# An antibody Fv against a RelE/StbE family toxin

Let's begin with a tryptophan. It sits on a helix of our target, a RelE/StbE family addiction module toxin from Parabacteroides, and side chains from two antibody loops gather around its broad ring.

Here is the target: MEIIWTDFAKESVLNLLLFIRKCWGDTIAATAWGNIQKDIALLESFPEIGQVYLANKPLDIVIRELVVNKKNKIYYYIRNDKVYIVMAWDTRTNPKTLKRLLLHFFQINNY

And here is the starting Fv: VH: EVQLVESGGGLVQPGGSLRLSCAASGFTISDYSMHWVRQAPGKGLEWVASISFQLGFSSYADSVKGRFTISADTSKNTAYLQMNSLRAEDTAVYYCARAPLPFDKRSGKMLSSYFDYWGQGTLVTVSS VL: DIQMTQSPSSLSASVGDRVTITCRASQSISSYLAWYQQKPGKAPKLLIYSASTLQSGVPSRFSGSRSGTDFTLTISSLQPEDFATYYCQQSIEFPWTFGQGTKVEIK

Structure prediction before any mutation:
């Protein structure tokens, strides 16, 4: 199944890696990047491996979460035989902010 | 025309230091990532170090960690490899290479990293 | 670290032959695989990126394919200028690693 990176996902991963580098240095940031790439690559063969985070019945969209780097999550959905990566998230951040950002993403992308 | 020109190679004794330069033209190095790849005489290719301006970090092979430092001067459009505490096993041709950014805003796909342009290399010989 | 194992280490072929070189990754690397050609005394030259995408300016007789962790470079009809050493390289994680190389020689 093809993996599609949204612009929001790209920006959120870059922001996450900048934060990791500032906190723990280049080596840990480089490792974190490699782990993100490897875990997302699993979605090619196992697109449903992430737990369901949120289901929107009217839009027929199921948002899934994939744990990476122990404390980070990748949010994605499956549509038209493609996996769309929506954002990377640090699990120590406010969960209300997470839901708001995800819903905003679907609003601006015509869902 | 994209060009990468390495310089700074030469003969050095074990424990010595050298600084390699990679002068880039035909593109802006901060729009890419810059890399050093080496090849010992008669041997295969070995990745040495990378600097990614988009990802904001540098990475090193285990064999050179703590001894080599990759850096760049964007005002001179030049990447560098500072090599300290040189050993005989560091003897190689050192290539500078560039790779595209992993996140291209024009593509919905994750771009794999690959070295689309290489310099001609500079020889470093570490010998008593 | 991800090890990249090429086979064969060397081969002899005639002009016009179909040549196949394989590269196996020690773990999944998705399509994060590139192929390079290197002639003696020269820098490597990119042939294929993302496992199967042909680099601009590379002849169409070169192609790449993936089956799981096995990757194949194919030269459909070998030409005199194709006698070189070929390397695969993974880029899914640091350290980025190359295969040992495959030398293609004229028979």
């Amino acid at each position: 199944m093809e993996i599609i990176w949204t612009d929001f996902a790209k920006e959120s991963v870059l922001n996450l890696l900048l934060f990791i580098r500032k906190c723990w240095g280049d080596t840990i940031a480089a490792t974190a990047w490699g782990n993100i790439q490897k875990d997302i690559a699993l979605l090619e063969s196992f697109p449903e491996i992430g737990q369901v985070y949120l289901a929107n019945k009217p839009l027929d969209i199921v948002i899934r979460e994939l744990v990476v780097n122990k404390k980070n999550k990748i949010y994605y959905y499956i549509r038209n035989d493609k996996v769309y990566i929506v954002m990377a998230w640090d699990t120590r951040t406010n969960p209300k902010t997470l839901k708001r950002l995800l819903l905003h993403f679907f609003q601006i992308n015509n869902y | 025309e994209v060009q990468l020109v390495e310089s700074g190679g030469g003969l050095v004794q074990p424990g010595g230091s050298l600084r390699l330069s990679c002068a880039a033209s035909g593109f802006t190095i901060s729009d890419y990532s810059m890399h050093w790849v080496r090849q010992a005489p008669g041997k295969g290719l070995e990745w040495v170090a990378s600097i990614s301006f988009q990802l904001g970090f540098s990475s090193y092979a285990d064999s050179v960690k703590g001894r080599f430092t990759i850096s760049a001067d964007t005002s001179k459009n030049t990447a560098y490899l500072q090599m300290n505490s040189l050993r005989a096993e560091d003897t190689a041709v050192y290539y500078c290479a560039r790779a595209p950014l992993p996140f291209d805003k024009r593509s919905g796909k994750m771009l794999s990293s690959y070295f689309d342009y290489w310099g001609q290399g500079t020889l470093v010989t570490v010998s008593s | 670290d991800i090890q990249m194992t090429q086979s064969p280490s060397s081969l002899s072929a005639s002009v016009g032959d179909r040549v196949t070189i394989t590269c196996r990754a020690s773990q999944s690397i998705s399509s994060y695989l590139a192929w390079y050609q290197q002639k003696p005394g020269k820098a490597p030259k990119l042939l294929i990126y993302s496992a199967s995408t042909l680099q601009s300016g590379v002849p169409s007789r070169f192609s790449g394919s993936r089956s799981g962790t096995d990757f194949t470079l194919t030269i459909s009809s070998l030409q005199p200028e194709d006698f070189a050493t070929y390397y695969c390289q993974q880029s899914i994680e640091f350290p980025w690693t190359f295969g040992q190389g495959t030398k293609v020689e004229i028979k």

Every structure and every effect on binding that follows is a computed estimate, presumably sensible but never measured. H: and L: mark the antibody's heavy and light chains, numbered sequentially, and residues without a prefix belong to the target.

Our tryptophan is W33, touched by H:L55, H:F57, H:P102, H:F103 and H:M110. Each variant is built on, and compared with, the parent sequence, meaning the best design so far.

## 1. L:E93R

We first reverse a charge in CDR-L3, where L:E93 lies against K38 and forms a salt bridge with it. The variant underperforms badly in silico, and no reliable binding arrangement emerges. Presumably, facing a lysine with an arginine turns attraction into repulsion.

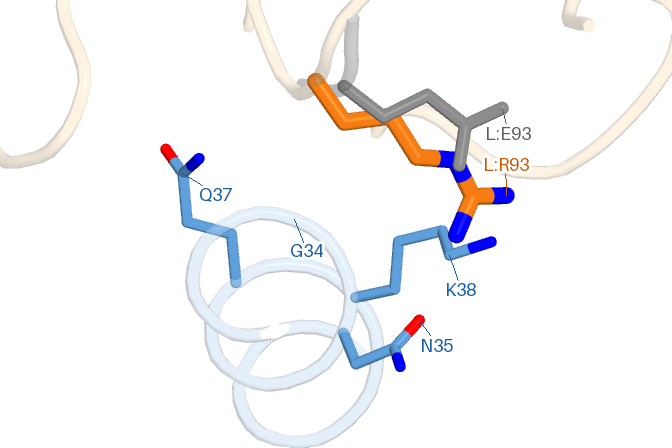
L:E93R is overlaid on the parent's pose, with the old side chain gray, the new one orange and target residues G34, N35, Q37 and K38 blue. Each close-up shows one of several predicted models, with close polar atoms joined by dashes; only those that persist from model to model count as bonds in the text.

## 2. H:Q54V

In CDR-H2, H:Q54 rests against the helical residue L14. With valine there, the design falls far below the parent in silico and cannot be placed with confidence. A hydrophobic neighbor might seem ideal for leucine, but valine may lack glutamine's reach or its polar tip.

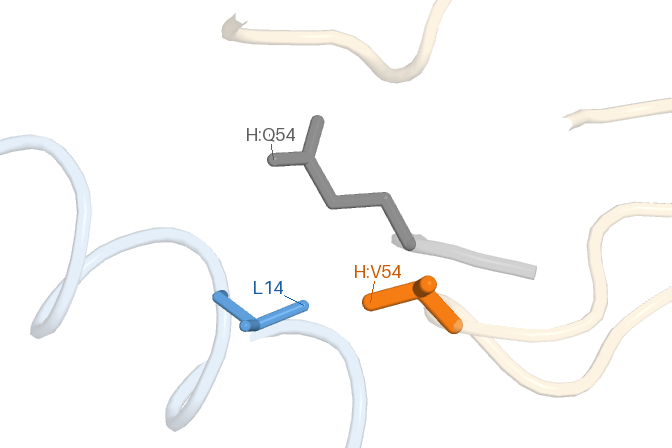
H:Q54V is shown beside L14.

## 3. H:S58T/L:I92L

Now consider two conservative mutations together. H:S58 in CDR-H2 hydrogen-bonds to D26 through its backbone. L:I92 in CDR-L3 does likewise with Q37, while nestling against Q37 and K38.

The pair underperforms by a wide margin in silico, leaving the pose uncertain. Both mutations alter branching near the backbone, which could disturb those bonds, but we cannot tell which is responsible.

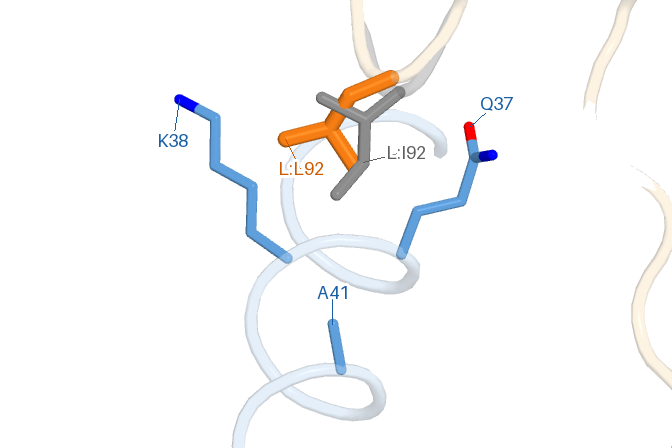
L:I92L is shown with Q37, K38 and A41.

## 4. H:S113A/L:I29V

Neither H:S113 in CDR-H3 nor L:I29 in CDR-L1 touches the target consistently. This variant outperforms the parent in silico, so both mutations carry forward. The new residues also stay off the target, so contacts offer no explanation. Either or both might help a loop settle.

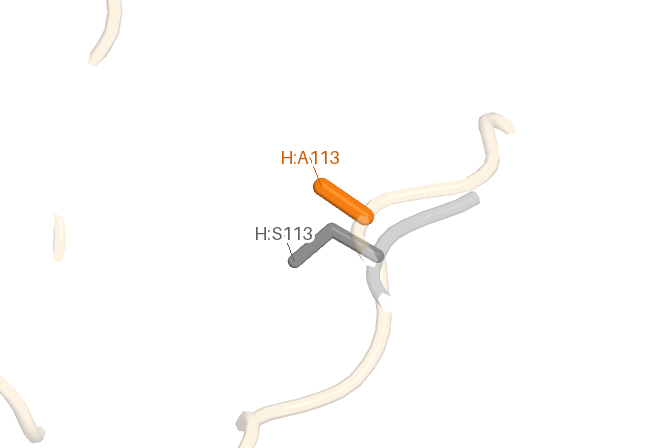
H:S113A is shown, with no target residue near enough to draw.

## 5. H:G108D

H:G108 in CDR-H3 makes a backbone-to-backbone hydrogen bond with W5, on a target strand. Aspartate outperforms glycine in silico, and this becomes our parent sequence.

The bond to W5 survives, the new side chain leans on I4, and neighboring H:K109 regains packing against E2 that had lapsed in the parent. Aspartate probably adds contact surface and restricts a flexible backbone.

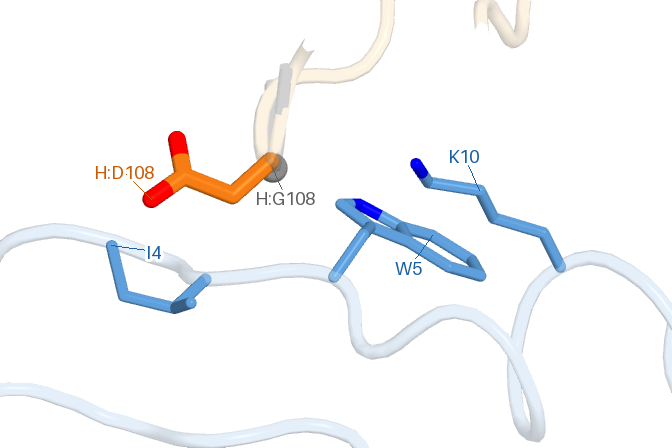
H:G108D is shown with I4, W5 and K10.

## 6. H:S58R

We return to H:S58 and its backbone bond to D26. In silico, arginine performs on a par with serine, and the parent stays. The bond persists, but no salt bridge to D26 appears. A backbone contact can evidently survive a much longer side chain, though that does not clear the branched threonine we saw earlier.

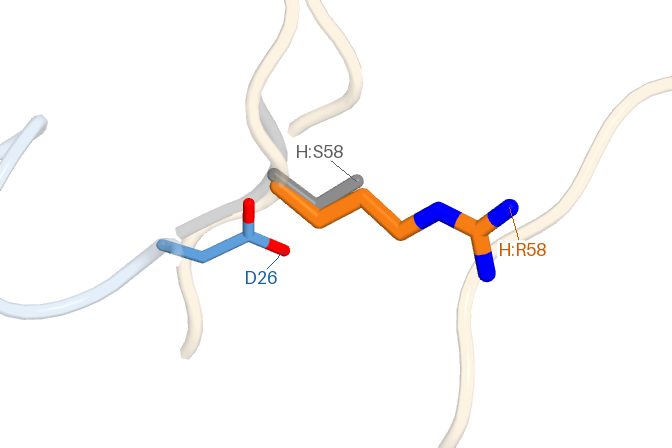
H:S58R is shown next to D26.

## 7. H:L101E

H:L101 sits in CDR-H3 without any lasting hold on the target. The glutamate variant outperforms the parent in silico and takes its place. Glutamate makes no persistent contact either, so the cause is unclear; loop shape or longer-range electrostatics may be involved.

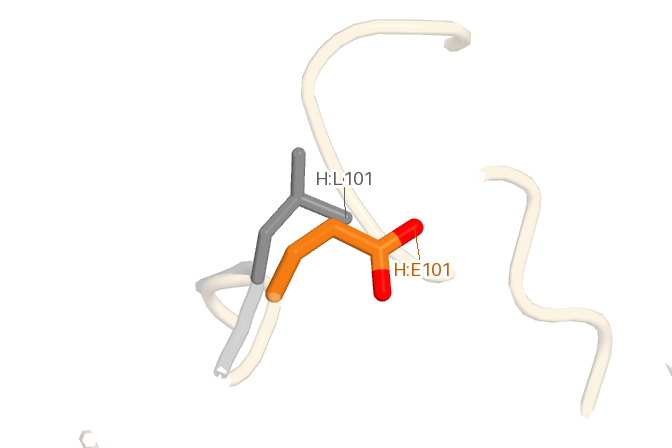
H:L101E is shown, with no target residue within drawing distance.

## 8. L:S31N

Over in CDR-L1, L:S31 does not reliably reach the target. Asparagine leaves performance essentially unchanged in silico, so we keep serine. The new residue finds no partner either, as we might expect of a polar swap outside the contact surface.

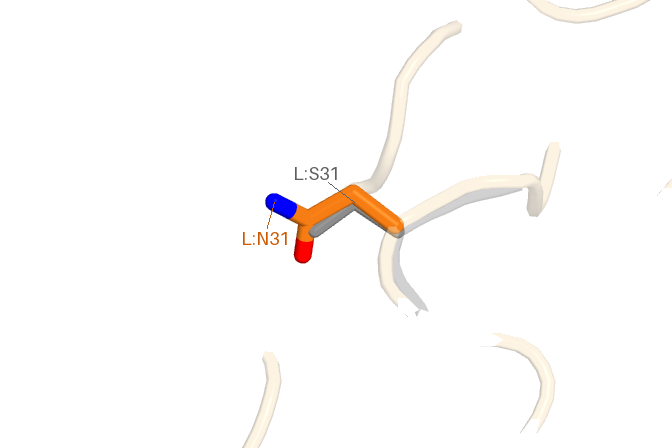
L:S31N is shown, with no target residue close by.

## 9. H:F103L

H:F103 in CDR-H3 fits among W5, K10, V13, L14 and W33. Leucine underperforms sharply in silico.

Notice that it still touches all the same residues, while L:I92 loses its backbone bond to Q37. Touching a pocket is different from filling it. The larger, flat ring probably fits better among the tryptophans and helps position the whole Fv.

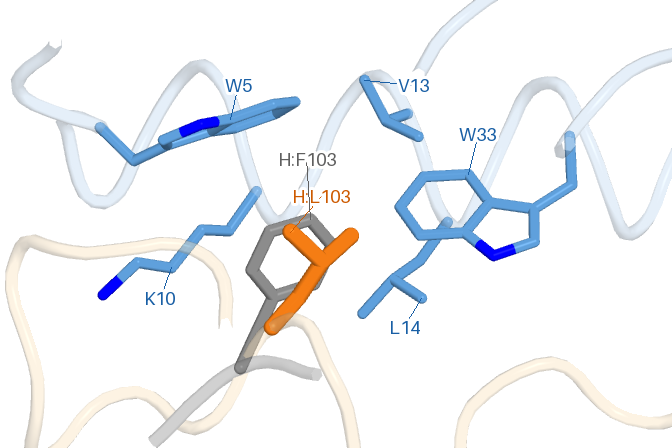
H:F103L is shown amid W5, K10, V13, L14 and W33.

## 10. H:S59Q

H:S59 in CDR-H2 only grazes A30. The glutamine variant roughly ties with the parent in silico and is not carried forward. Yet it packs against A30 and hydrogen-bonds to T27 and the backbone of D26. Perhaps shedding water and immobilizing a long side chain cost as much as these contacts return.

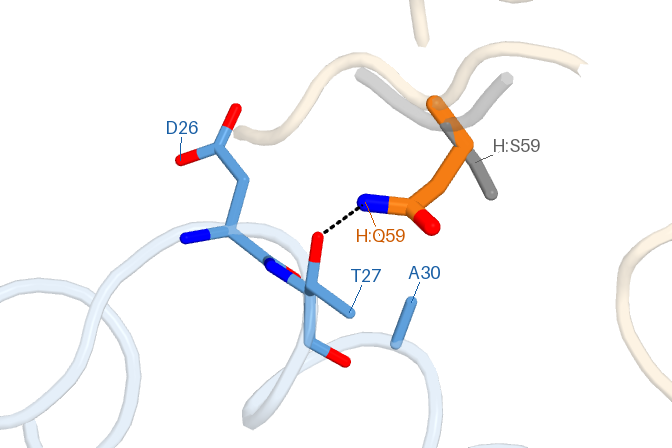
H:S59Q is shown with D26, T27 and A30.

## 11. H:Q54L/H:D104Y

Here we change H:Q54, which contacts L14, along with H:D104 in CDR-H3, whose backbone hydrogen-bonds to K10. In silico the combination underperforms severely, with no trustworthy pose.

Both hydrophobic replacements for H:Q54 have now appeared in poor variants, hinting that its polarity matters. But tyrosine also removes a negative charge near K10 and adds bulk, so either mutation could be the cause.

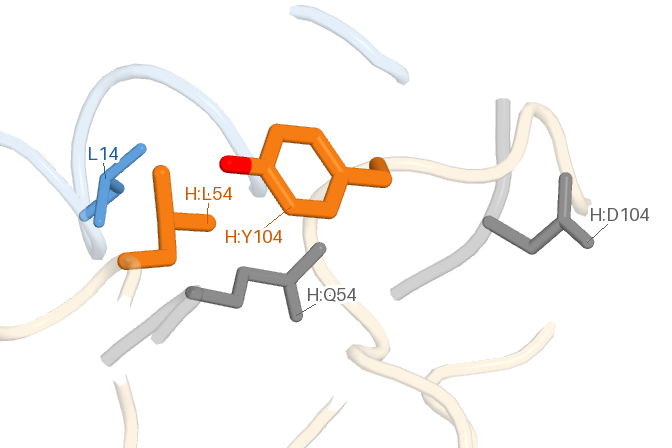
H:Q54L/H:D104Y is shown, with L14 drawn from the target.

## 12. H:F57Y/H:F103K

H:F57 in CDR-H2 lies across D26, A29, A30 and W33, while H:F103 occupies the pocket between W5 and W33. Changing both gives a variant that greatly underperforms in silico.

Tyrosine keeps only A30 and W33. Lysine retains L14 but leaves the other pocket contacts and forms a salt bridge with E11. Elsewhere, H:L55 gains contact with L14 and H:S58 gains a hydrogen bond to D26, but H:K109 loses its packing with E2, H:M110 loses Q37, and H:D108 approaches the like-charged E2. Given the leucine result, losing the H:F103 ring is a plausible cause, though tyrosine may contribute.

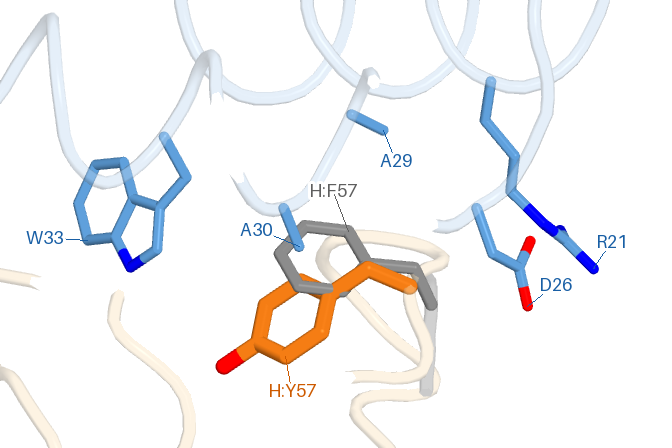
H:F57Y is shown with R21, D26, A29, A30 and W33.

## 13. H:R106S

H:R106 in CDR-H3 has no regular partner on the target. Serine comes out about level in silico, and the parent stands. It makes no dependable contact either, suggesting that this position needs neither length nor charge.

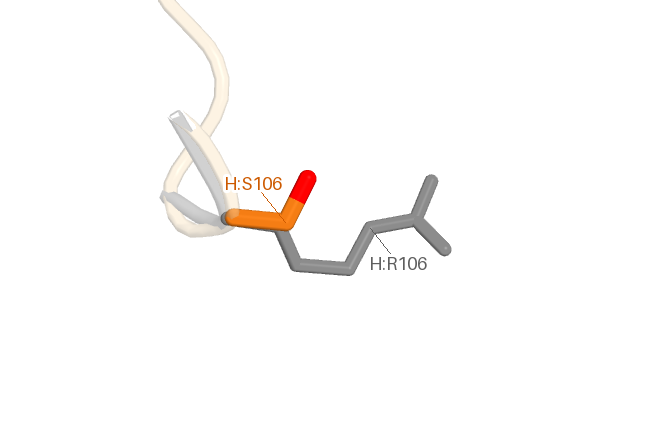
H:R106S is shown, with no target residue in range.

## 14. H:K109R

H:K109 in CDR-H3 packs against E2 and forms a salt bridge with it. Arginine matches lysine in silico, more or less, so lysine remains. The bridge holds and the packing shifts to I4, but arginine nears the positive K82, and L:S30 loses its hydrogen bond to E44. These gains and losses may cancel.

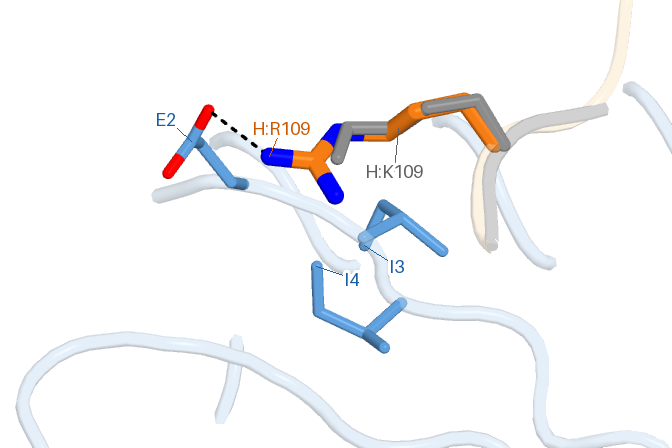
H:K109R is shown with E2, I3 and I4.

## What this target wants

The best design comes from variant 7 and carries H:L101E/H:G108D/H:S113A/L:I29V. It far outperforms the starting Fv in silico, with a confidently predicted interface.

Its sequence is: VH: EVQLVESGGGLVQPGGSLRLSCAASGFTISDYSMHWVRQAPGKGLEWVASISFQLGFSSYADSVKGRFTISADTSKNTAYLQMNSLRAEDTAVYYCARAPEPFDKRSDKMLSAYFDYWGQGTLVTVSS VL: DIQMTQSPSSLSASVGDRVTITCRASQSVSSYLAWYQQKPGKAPKLLIYSASTLQSGVPSRFSGSRSGTDFTLTISSLQPEDFATYYCQQSIEFPWTFGQGTKVEIK

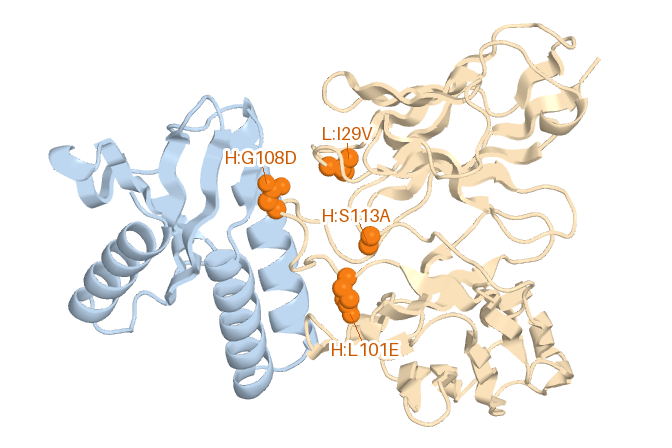
The final complex is shown with the target pale blue, the binder pale orange and the side chains changed from the start as orange spheres.

The predictions favor a hydrophobic center around W33, with phenylalanine at H:103, supported by H:L55, H:F57, H:P102 and H:M110. They favor glutamine at H:54 beside L14, and aspartate over glycine at H:108, where the backbone pairs with W5.

Around that center, the modelled interface uses complementary charges: L:E93 with K38, a lysine or arginine at H:109 with E2, and framework L:R66 with E44. Backbone hydrogen bonds link H:G56 to R21, H:S58 to D26, H:D104 and H:S107 to K10, and L:I92 to Q37.

The predictions argue against shrinking H:F103, placing valine at H:54 or putting a positive charge opposite K38. And they suggest looking beyond direct contacts, since extra hydrogen bonds need not help, while mutations off the contact surface sometimes do.